# Substitutions in a minibinder against a RidA family protein

The target was a RidA family protein from a Betaproteobacteria bacterium, and the sequence used may be one domain of it.

Target sequence: MDAGARIGAIAGAERRGRAQALGAPSHCWSSIVSIRRIVCPEVPESAAPFSQCLVVDQQVFLSGVTAAGSDGQALGGNDMAAQTRACLAKIACLLAAAGSGLCDVVKLTIYTTDISRRAEISAARREVLKEPFPCSTLVEVKALAAPGLMVEIDATAMIGASLGE

The site combined a largely nonpolar helical surface, bordered by charged residues and loops, with the target's N-terminal region. The binder was an 81-residue minibinder with five strands and a helix.

Starting binder sequence: RRVEVLEELPEALVLRIRARSGREHLLFALQIDPNAAPDPEDPNWNVAVQRERRDGRYEPFLFVRASPRQIREIIREVLAL

The predicted pose of the binder on its target:
């Protein structure tokens, strides 16, 4: 009910898609760079010394995400495409929390433990990305942080890039 | 065929939704607290939706916290667009 009513008010979200980019005041060119940390409970940060997501001015930097689930098992099990889709869902939600979206991604770096299955990764990416596609690196690595993880993705986005003039 | 389930996992959902207008939407949902007891009225999901623009690119459309019931309502509303 409440989400349905809010959907009817999606005019705000659609207008945001047409809204002018918010410019910084032109007279405030001090060396101060804005850095915001984005925290999403569904992609919990570890105790290790890194941030999950930072917004630096209009750029969004993501730490690598994996398909790790809450029980320590890989979401999607041994299915490479399912793990890739889980990674992309996490990235999409983190980017949305940053005021961006998967559509704003300009660079993906993809690490896999099995490069022979790269076609499965590519298929999952094509499901959720459109031209122009992000720049991309895909490489094989010996291992990821936990057993069963087969893909890790980090992303860089530019807030509002999908809305280009 | 207007709603295609790209991925459905206990903690994650990815859908492709074609609205009545023909516009494609992508819905990404992640469970916020995976240890919470199941409750169709508990807003325990973050939902991000992207909409296809007329030039064929996606744009951000919606970002909300929603219950399972509210996700179904979102899907219904998107279908009617």
């Amino acid at each position: 009910m409440d989400a349905g009513a809010r959907i009817g008010a999606i005019a705000g979200a659609e207008r945001r898609g047409r809204a002018q980019a918010l410019g910084a005041p032109s007279h405030c060119w001090s060396s101060i760079v804005s850095i915001r940390r984005i925290v999403c409970p569904e992609v919990p940060e570890s105790a290790a010394p890194f941030s999950q997501c930072l917004v630096v001015d209009q750029q969004v930097f993501l730490s690598g995400v994996t398909a790790a689930g809450s029980d320590g098992q890989a979401l999607g099990g041994n299915d490479m495409a399912a793990q890739t889709r889980a990674c992309l869902a996490k990235i999409a939600c983190l980017l949305a929390a940053a005021g961006s979206g998967l559509c704003d991604v300009v660079k993906l770096t993809i690490y896999t433990t099995d490069i022979s299955r790269r076609a499965e990764i590519s298929a999952a990416r094509r499901e959720v990305l459109k031209e122009p596609f992000p720049c991309s690196t895909l490489v094989e690595v010996k291992a990821l942080a936990a057993p069963g993880l087969m893909v890790e993705i980090d992303a860089t986005a530019m807030i509002g890039a999908s809305l280009g003039e | 065929r207007r709603v295609e389930v790209l991925e459905e996992l206990p903690e994650a959902l990815v859908l492709r939704i074609r609205a009545r207008s023909g516009r494609e939407h992508l819905l990404f949902a992640l469970q916020i607290d995976p240890n919470a007891a199941p409750d169709p009225e508990d807003p325990n999901w973050n939902v991000a939706v992207q909409r296809e623009r007329r030039d064929g690119r996606y744009e951000p459309f919606l970002f909300v916290r929603a219950s399972p019931r509210q996700i179904r309502e979102i899907i219904r509303e998107v279908l009617a667009l």

Nothing was measured in a lab: every structure and every outcome was computed. Substitutions always refer to the binder.

## 1. Tyr58Phe and Ile74Val

Predicted affinity after Tyr58Phe and Ile74Val stood below that of the running best, the starting design. Both trimmed side chains kept their partners: Phe58 in strand 5 lay against target Lys130, and Val74 in the helix against target Ile7. Elsewhere, binder Glu24 lost its salt bridge to Lys130 and binder Pro60 left target Cys103. Neither substitution could be blamed separately.

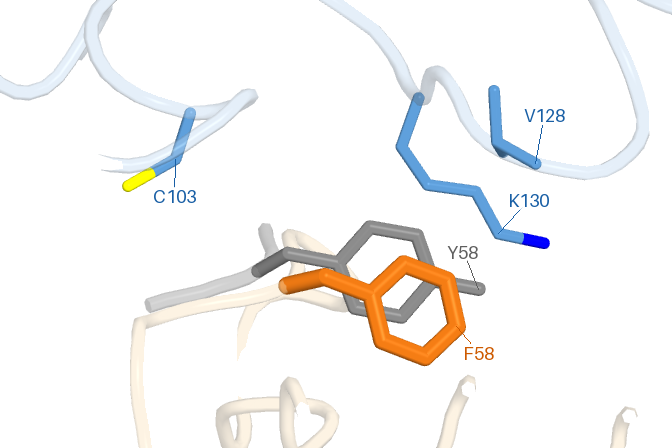
Tyr58Phe near target Cys103, Val128 and Lys130, with the old side chain gray, the new one orange and target residues blue. Each close-up shows one of several predicted models, with close polar atoms joined by dashes; the description keeps to bonds found in a majority of the models.

## 2. Glu11Arg and Gln31Arg

Against the running best, the Glu11Arg and Gln31Arg variant lost heavily on predicted affinity. Glu11, in a loop, had hydrogen-bonded to the backbone and side chain of target Ser70 and rested on target Leu75. Gln31, in strand 3, had only grazed target Glu42. The variant could not be placed reliably. Replacing an acceptor with arginine plausibly broke the Ser70 bonds, though Gln31Arg may also have contributed.

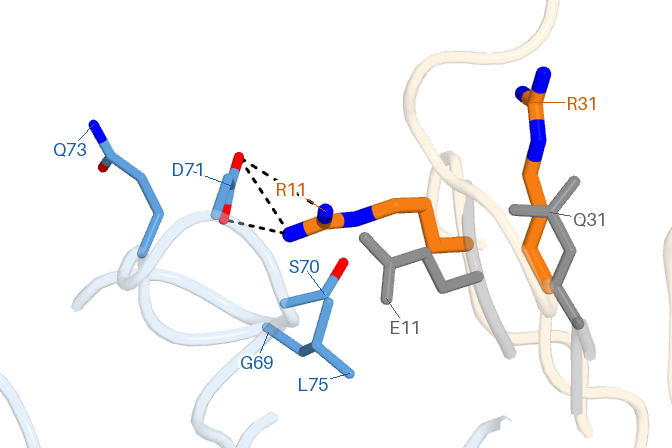
Glu11Arg and Gln31Arg, shown with target Gly69, Ser70, Asp71, Gln73 and Leu75.

## 3. Glu11Asp

Glu11Asp was annotated as strongly affinity-reducing in the prediction. Asp11 still touched target Leu75 but lost both hydrogen bonds to target Ser70. Since the charge was unchanged, reach was the likely issue: aspartate is one methylene shorter than glutamate.

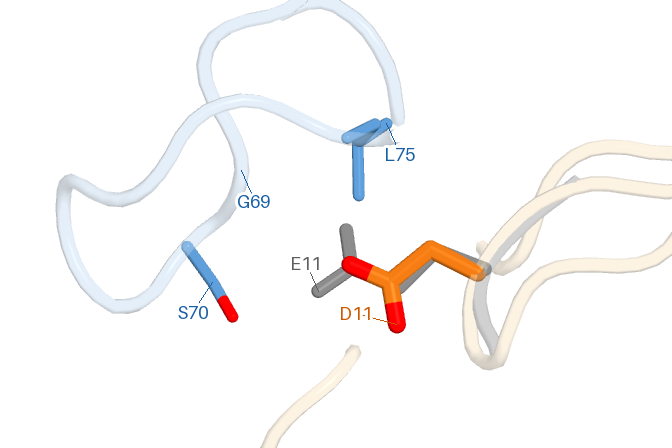
Glu11Asp beside target Gly69, Ser70 and Leu75.

## 4. Phe28Val and Glu77Ala

Predicted affinity for the Phe28Val and Glu77Ala variant went down sharply. From strand 3, Phe28 had covered target Ala89, Ala92, Leu102 and Val128, whereas valine reached only Ala89. Ala77, in the helix, retained the contact with target Ile7. The binder shifted, and its Leu26, Pro60 and Ile74 lost their contacts. The missing ring looked the likelier cause, but this pair could not establish that.

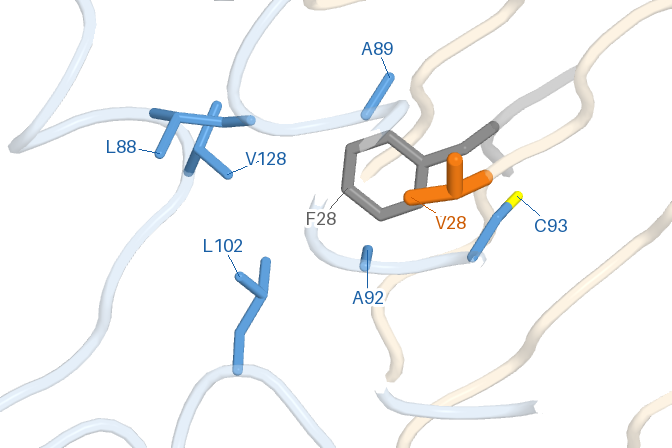
Phe28Val among target Leu88, Ala89, Ala92, Cys93, Leu102 and Val128.

## 5. Val64Tyr

Modelled affinity after Val64Tyr fell below that of the running best. Val64, in strand 5, had made no consistent target contact. Tyrosine reached target Ala13, while binder Ile74 came away from target Ile7. The bulky ring may have gained one contact at the expense of the neighboring fit.

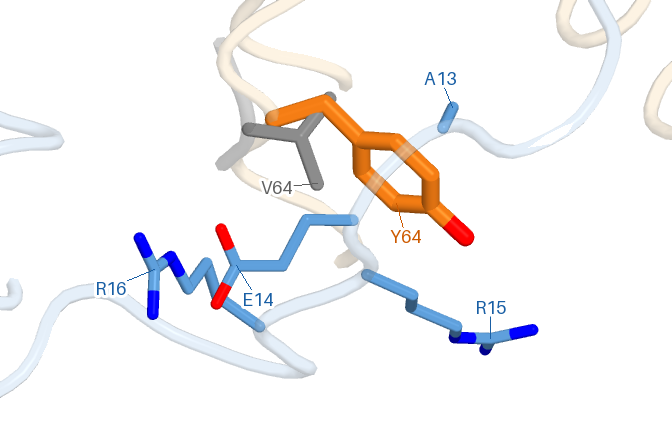
Val64Tyr near target Ala13, Glu14, Arg15 and Arg16, with the old binder laid onto the new pose.

## 6. Val14Ala and Gly56Gln

The Val14Ala and Gly56Gln variant lost to the running best by a wide margin on computed affinity. Val14, in strand 2, had brushed target Arg85, Ala89 and Val128, and alanine made no lasting contact. Position 56, in strand 5, stayed at the fringe of target Lys130, and binder Pro60 lost target Cys103. These small changes did not explain so large a drop.

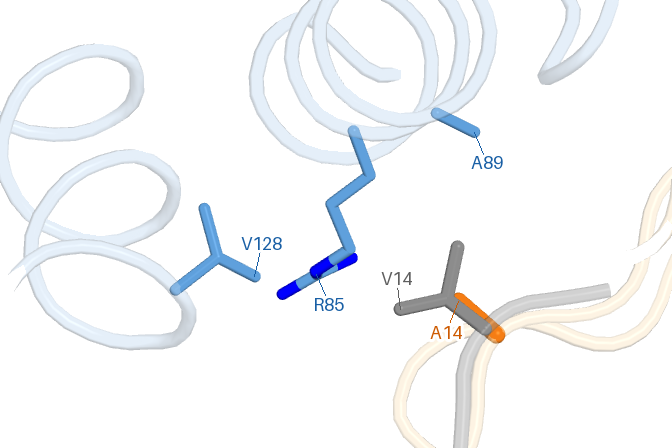
Val14Ala near target Arg85, Ala89 and Val128.

## 7. Gln31Val and Glu73Asp

The prediction marked Gln31Val with Glu73Asp as affinity-enhancing. Val31, like the glutamine, only skimmed target Glu42. In the helix, Asp73 settled against target Ile10, where glutamate had found no regular partner. That contact may have helped, as may valine's preference for strands, but the effects were not separated. Both substitutions were carried forward into the new running best.

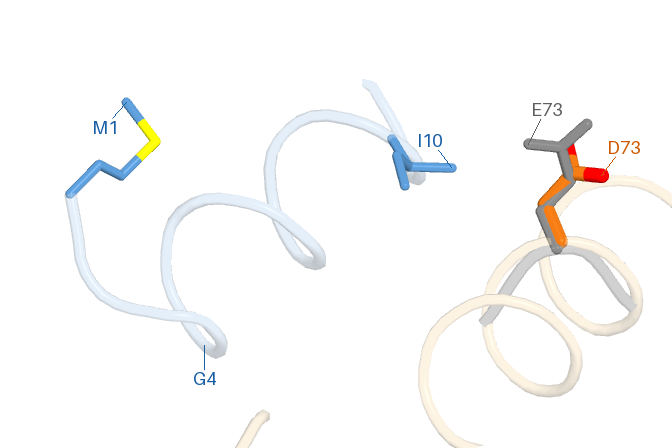
Glu73Asp near target Met1, Gly4 and Ile10.

## 8. Ser21Asp

Predicted affinity for the Ser21Asp variant went down. Neither residue at this loop position made steady contact with the target. Elsewhere, binder Gln50 stopped packing against target Cys103, and binder Arg57 lost a hydrogen bond to the backbone of target Gly164. Any effect was presumably indirect.

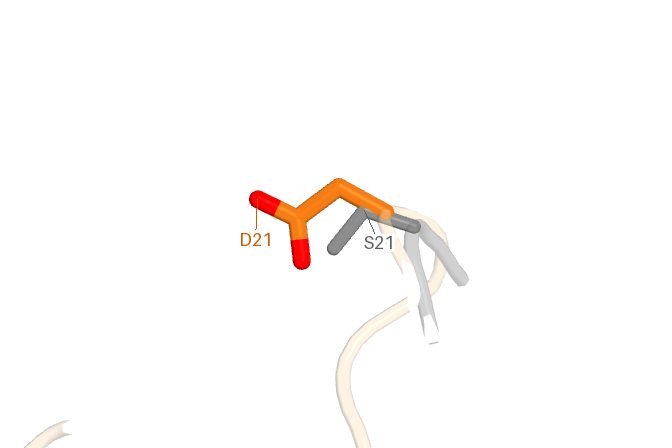
Ser21Asp, with no target residue close enough to be drawn.

## 9. Phe28Val

Expected affinity after Phe28Val alone stood far below that of the running best. Valine kept target Ala89 and Ala92 but fell short of Leu102 and Val128. Binder Leu26 also lost target Val128, and the Gln50 and Arg57 contacts lost in candidate 8 disappeared here too. This isolated the substitution from candidate 4 and suggested that the nonpolar patch needed a large side chain to span it.

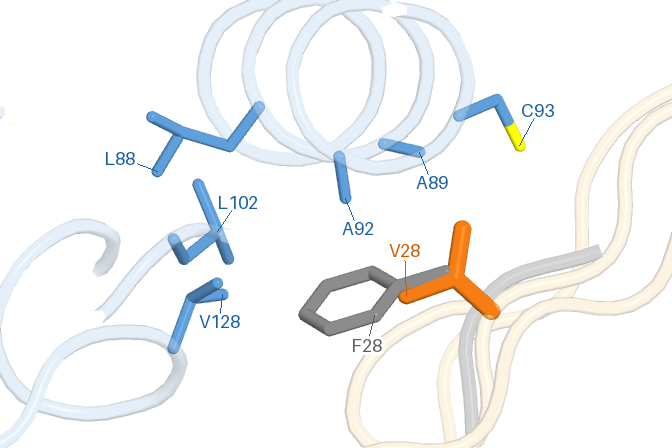
Phe28Val facing target Leu88, Ala89, Ala92, Cys93, Leu102 and Val128.

## 10. Gln70Leu

Against the running best, the Gln70Leu variant lost badly on modelled affinity. Gln70, in the helix, had lain against target Ala11 and hydrogen-bonded to its backbone. No dependable pose emerged with leucine. Its side chain is similar in size but cannot hydrogen-bond, which pointed to a role for the amide.

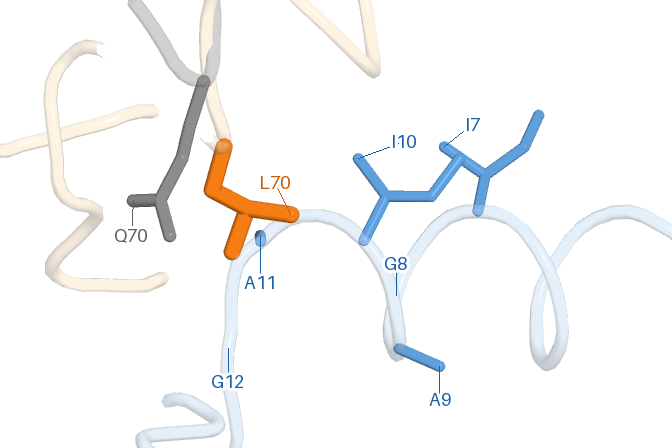
Gln70Leu near target Ile7 through Gly12, with the variant laid onto the earlier design's pose.

## 11. Leu9Thr

The computed annotation for Leu9Thr was strongly affinity-reducing. Leu9, in strand 1, had nestled against target Leu75 and Gly76, and the variant's position on the target was uncertain. Threonine, shorter and more polar, probably could not cover this loop surface.

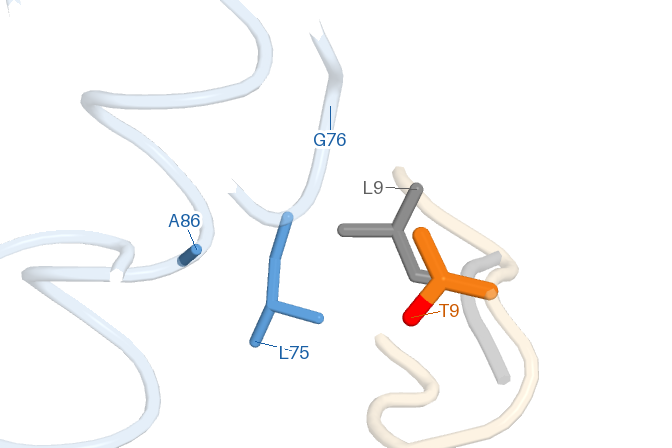
Leu9Thr beside target Leu75, Gly76 and Ala86.

## 12. Asn46Gly

Predicted affinity for the Asn46Gly variant went up. Asn46, in strand 4, had hydrogen-bonded to target Arg16 and Glu42, whereas glycine only brushed those residues and Cys93. Binder Ala48 now met target Cys93, and binder Arg57 gained a hydrogen bond to the Cys103 backbone and contact with target Leu163. Binder Gln50 gave up Cys103, and binder Arg53 its bond to target Ser162.

Removing the side chain may have let the sheet sit more snugly, outweighing the lost hydrogen bonds. Asn46Gly joined the running best.

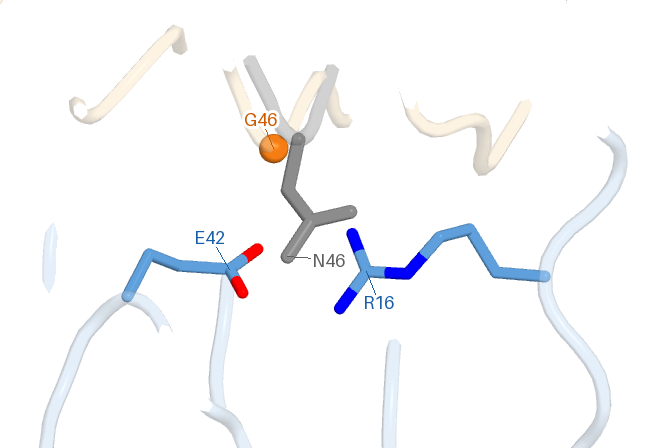
Asn46Gly beside target Arg16 and Glu42.

## 13. Gln70Asp and Val78Glu

Computed affinity after Gln70Asp and Val78Glu stood well below that of the running best. In that design, Gln70 hydrogen-bonded to the backbone of target Gly12 and touched Ala13, while Val78 lay just within reach of target Ile7. The variant gave no trustworthy pose. Aspartate, like leucine, lacks a side-chain hydrogen-bond donor, but the added charge near Ile7 could also have been responsible.

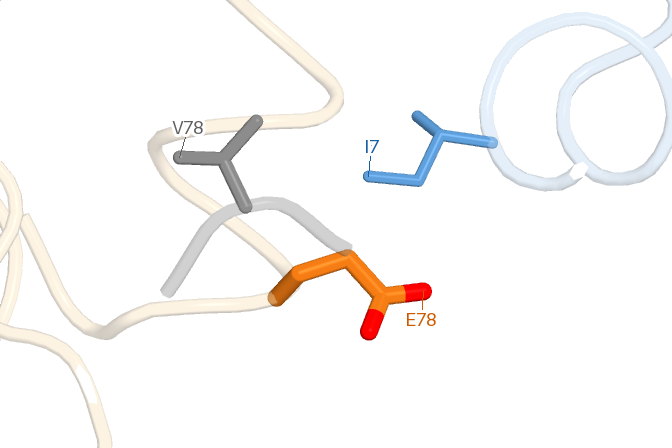
Val78Glu near target Ile7, with the variant laid onto the earlier design's pose.

## 14. Phe63Glu

The Phe63Glu variant lost to the running best on predicted affinity. Phe63, in strand 5, had packed against target Arg16, Ala96 and Ala97. Glutamate preserved the backbone-to-backbone hydrogen bond with Arg16 but packed only against Ala96. A carboxylate was probably a poor replacement for a ring over these alanines, even with an arginine nearby.

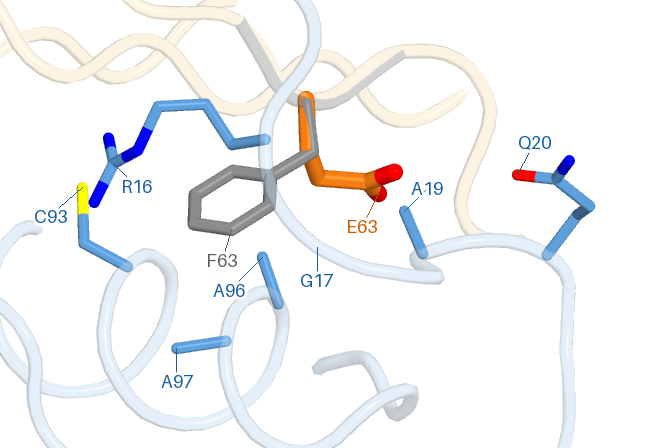
Phe63Glu near target Arg16, Cys93, Ala96 and Ala97.

## 15. Glu7Asp and Glu52Gln

Glu7Asp with Glu52Gln was annotated as roughly affinity-neutral in the prediction. Asp7, in strand 1, kept the contact with target Ala82 and the salt bridge to target Arg85. Gln52, in strand 4, gave up the salt bridge to target Lys130.

Binder Leu6 gained contact with Arg85, and binder Tyr58 gained target Leu102 and a backbone hydrogen bond with Cys103. Binder Arg16 lost its bond to the backbone of target Glu127. Gains and losses may have balanced, and the running best was unchanged.

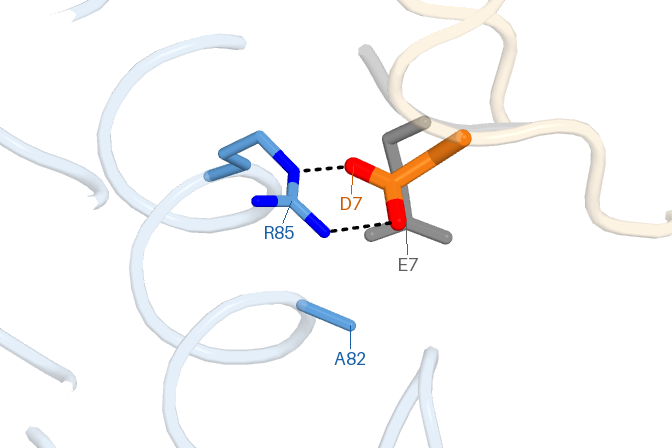
Glu7Asp beside target Ala82 and Arg85.

## 16. Glu59Tyr

Expected affinity for the Glu59Tyr variant dropped steeply. Glu59, in strand 5, had made only glancing contact with target Cys103, and the variant could not be placed with confidence. Crowding by the ring was possible, but the contacts offered no clear explanation.

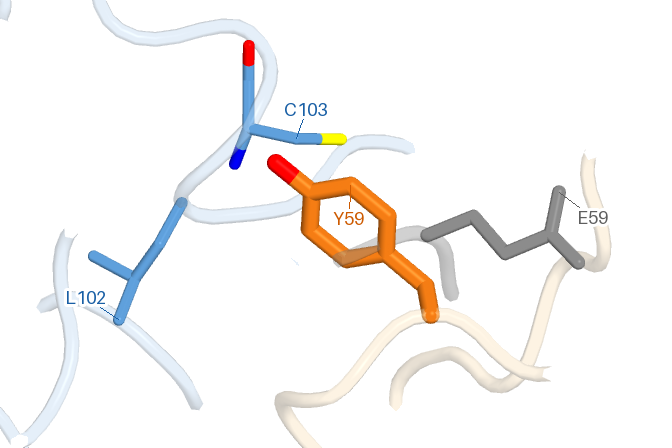
Glu59Tyr near target Leu102 and Cys103, with the variant laid onto the earlier design's pose.

## 17. Glu11Asp and Val64Pro

Predicted affinity after Glu11Asp and Val64Pro stood far below that of the running best. Asp11 again kept target Leu75 but lost Ser70. Val64 by now rested on target Ala13, Glu14 and Arg15, and proline held none of them.

The binder shifted: Arg57, Tyr58 and Pro60 found new partners, while Leu62 lost target Gly4 and Phe63 lost target Ala96. Proline may have distorted strand 5, although Glu11Asp alone had already caused a large predicted loss in an earlier design.

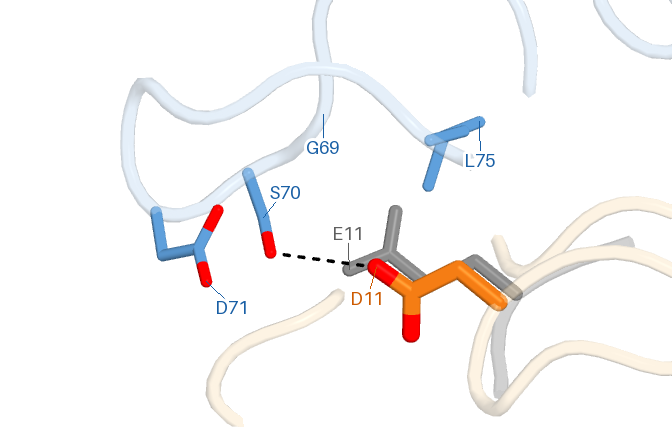
Glu11Asp near target Gly69, Ser70, Asp71 and Leu75.

## The final design and the target's preferences

The overall best was candidate 12, carrying Gln31Val, Asn46Gly and Glu73Asp. Its predicted affinity was far above that of the starting design, and its interface was modelled with confidence.

Final binder sequence: RRVEVLEELPEALVLRIRARSGREHLLFALVIDPNAAPDPEDPNWGVAVQRERRDGRYEPFLFVRASPRQIRDIIREVLAL

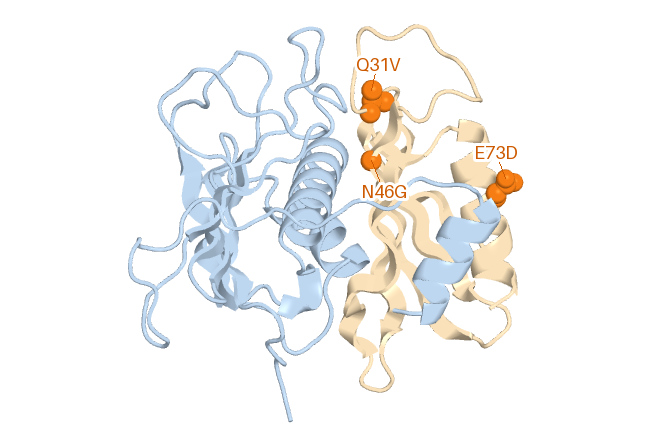
The final complex, with the target pale blue, the binder pale orange and the side chains that differ from the start as orange spheres.

The predictions favored large nonpolar side chains at three binder positions: Phe28 across target Ala89, Ala92, Leu102 and Val128; Phe63 over target Ala96 and Ala97; and Leu9 against target Leu75 and Gly76. Among polar contacts, they favored glutamate's full reach from position 11 to target Ser70, and glutamine at position 70 bonding to the target's N-terminal backbone.

Glycine was preferred to asparagine at binder position 46, and Val31 with Asp73 was favored as a pair. Either acid at position 7 reached target Arg85, and the salt bridge from binder Glu52 appeared dispensable in the one pair tested.

The predictions argued against shortening binder residues 9, 11 or 28, and against leucine at 70, glutamate at 63, aspartate at 21 and tyrosine at 59 or 64. Proline at 64, tested only in a pair, also looked risky where strand 5 met the target's backbone.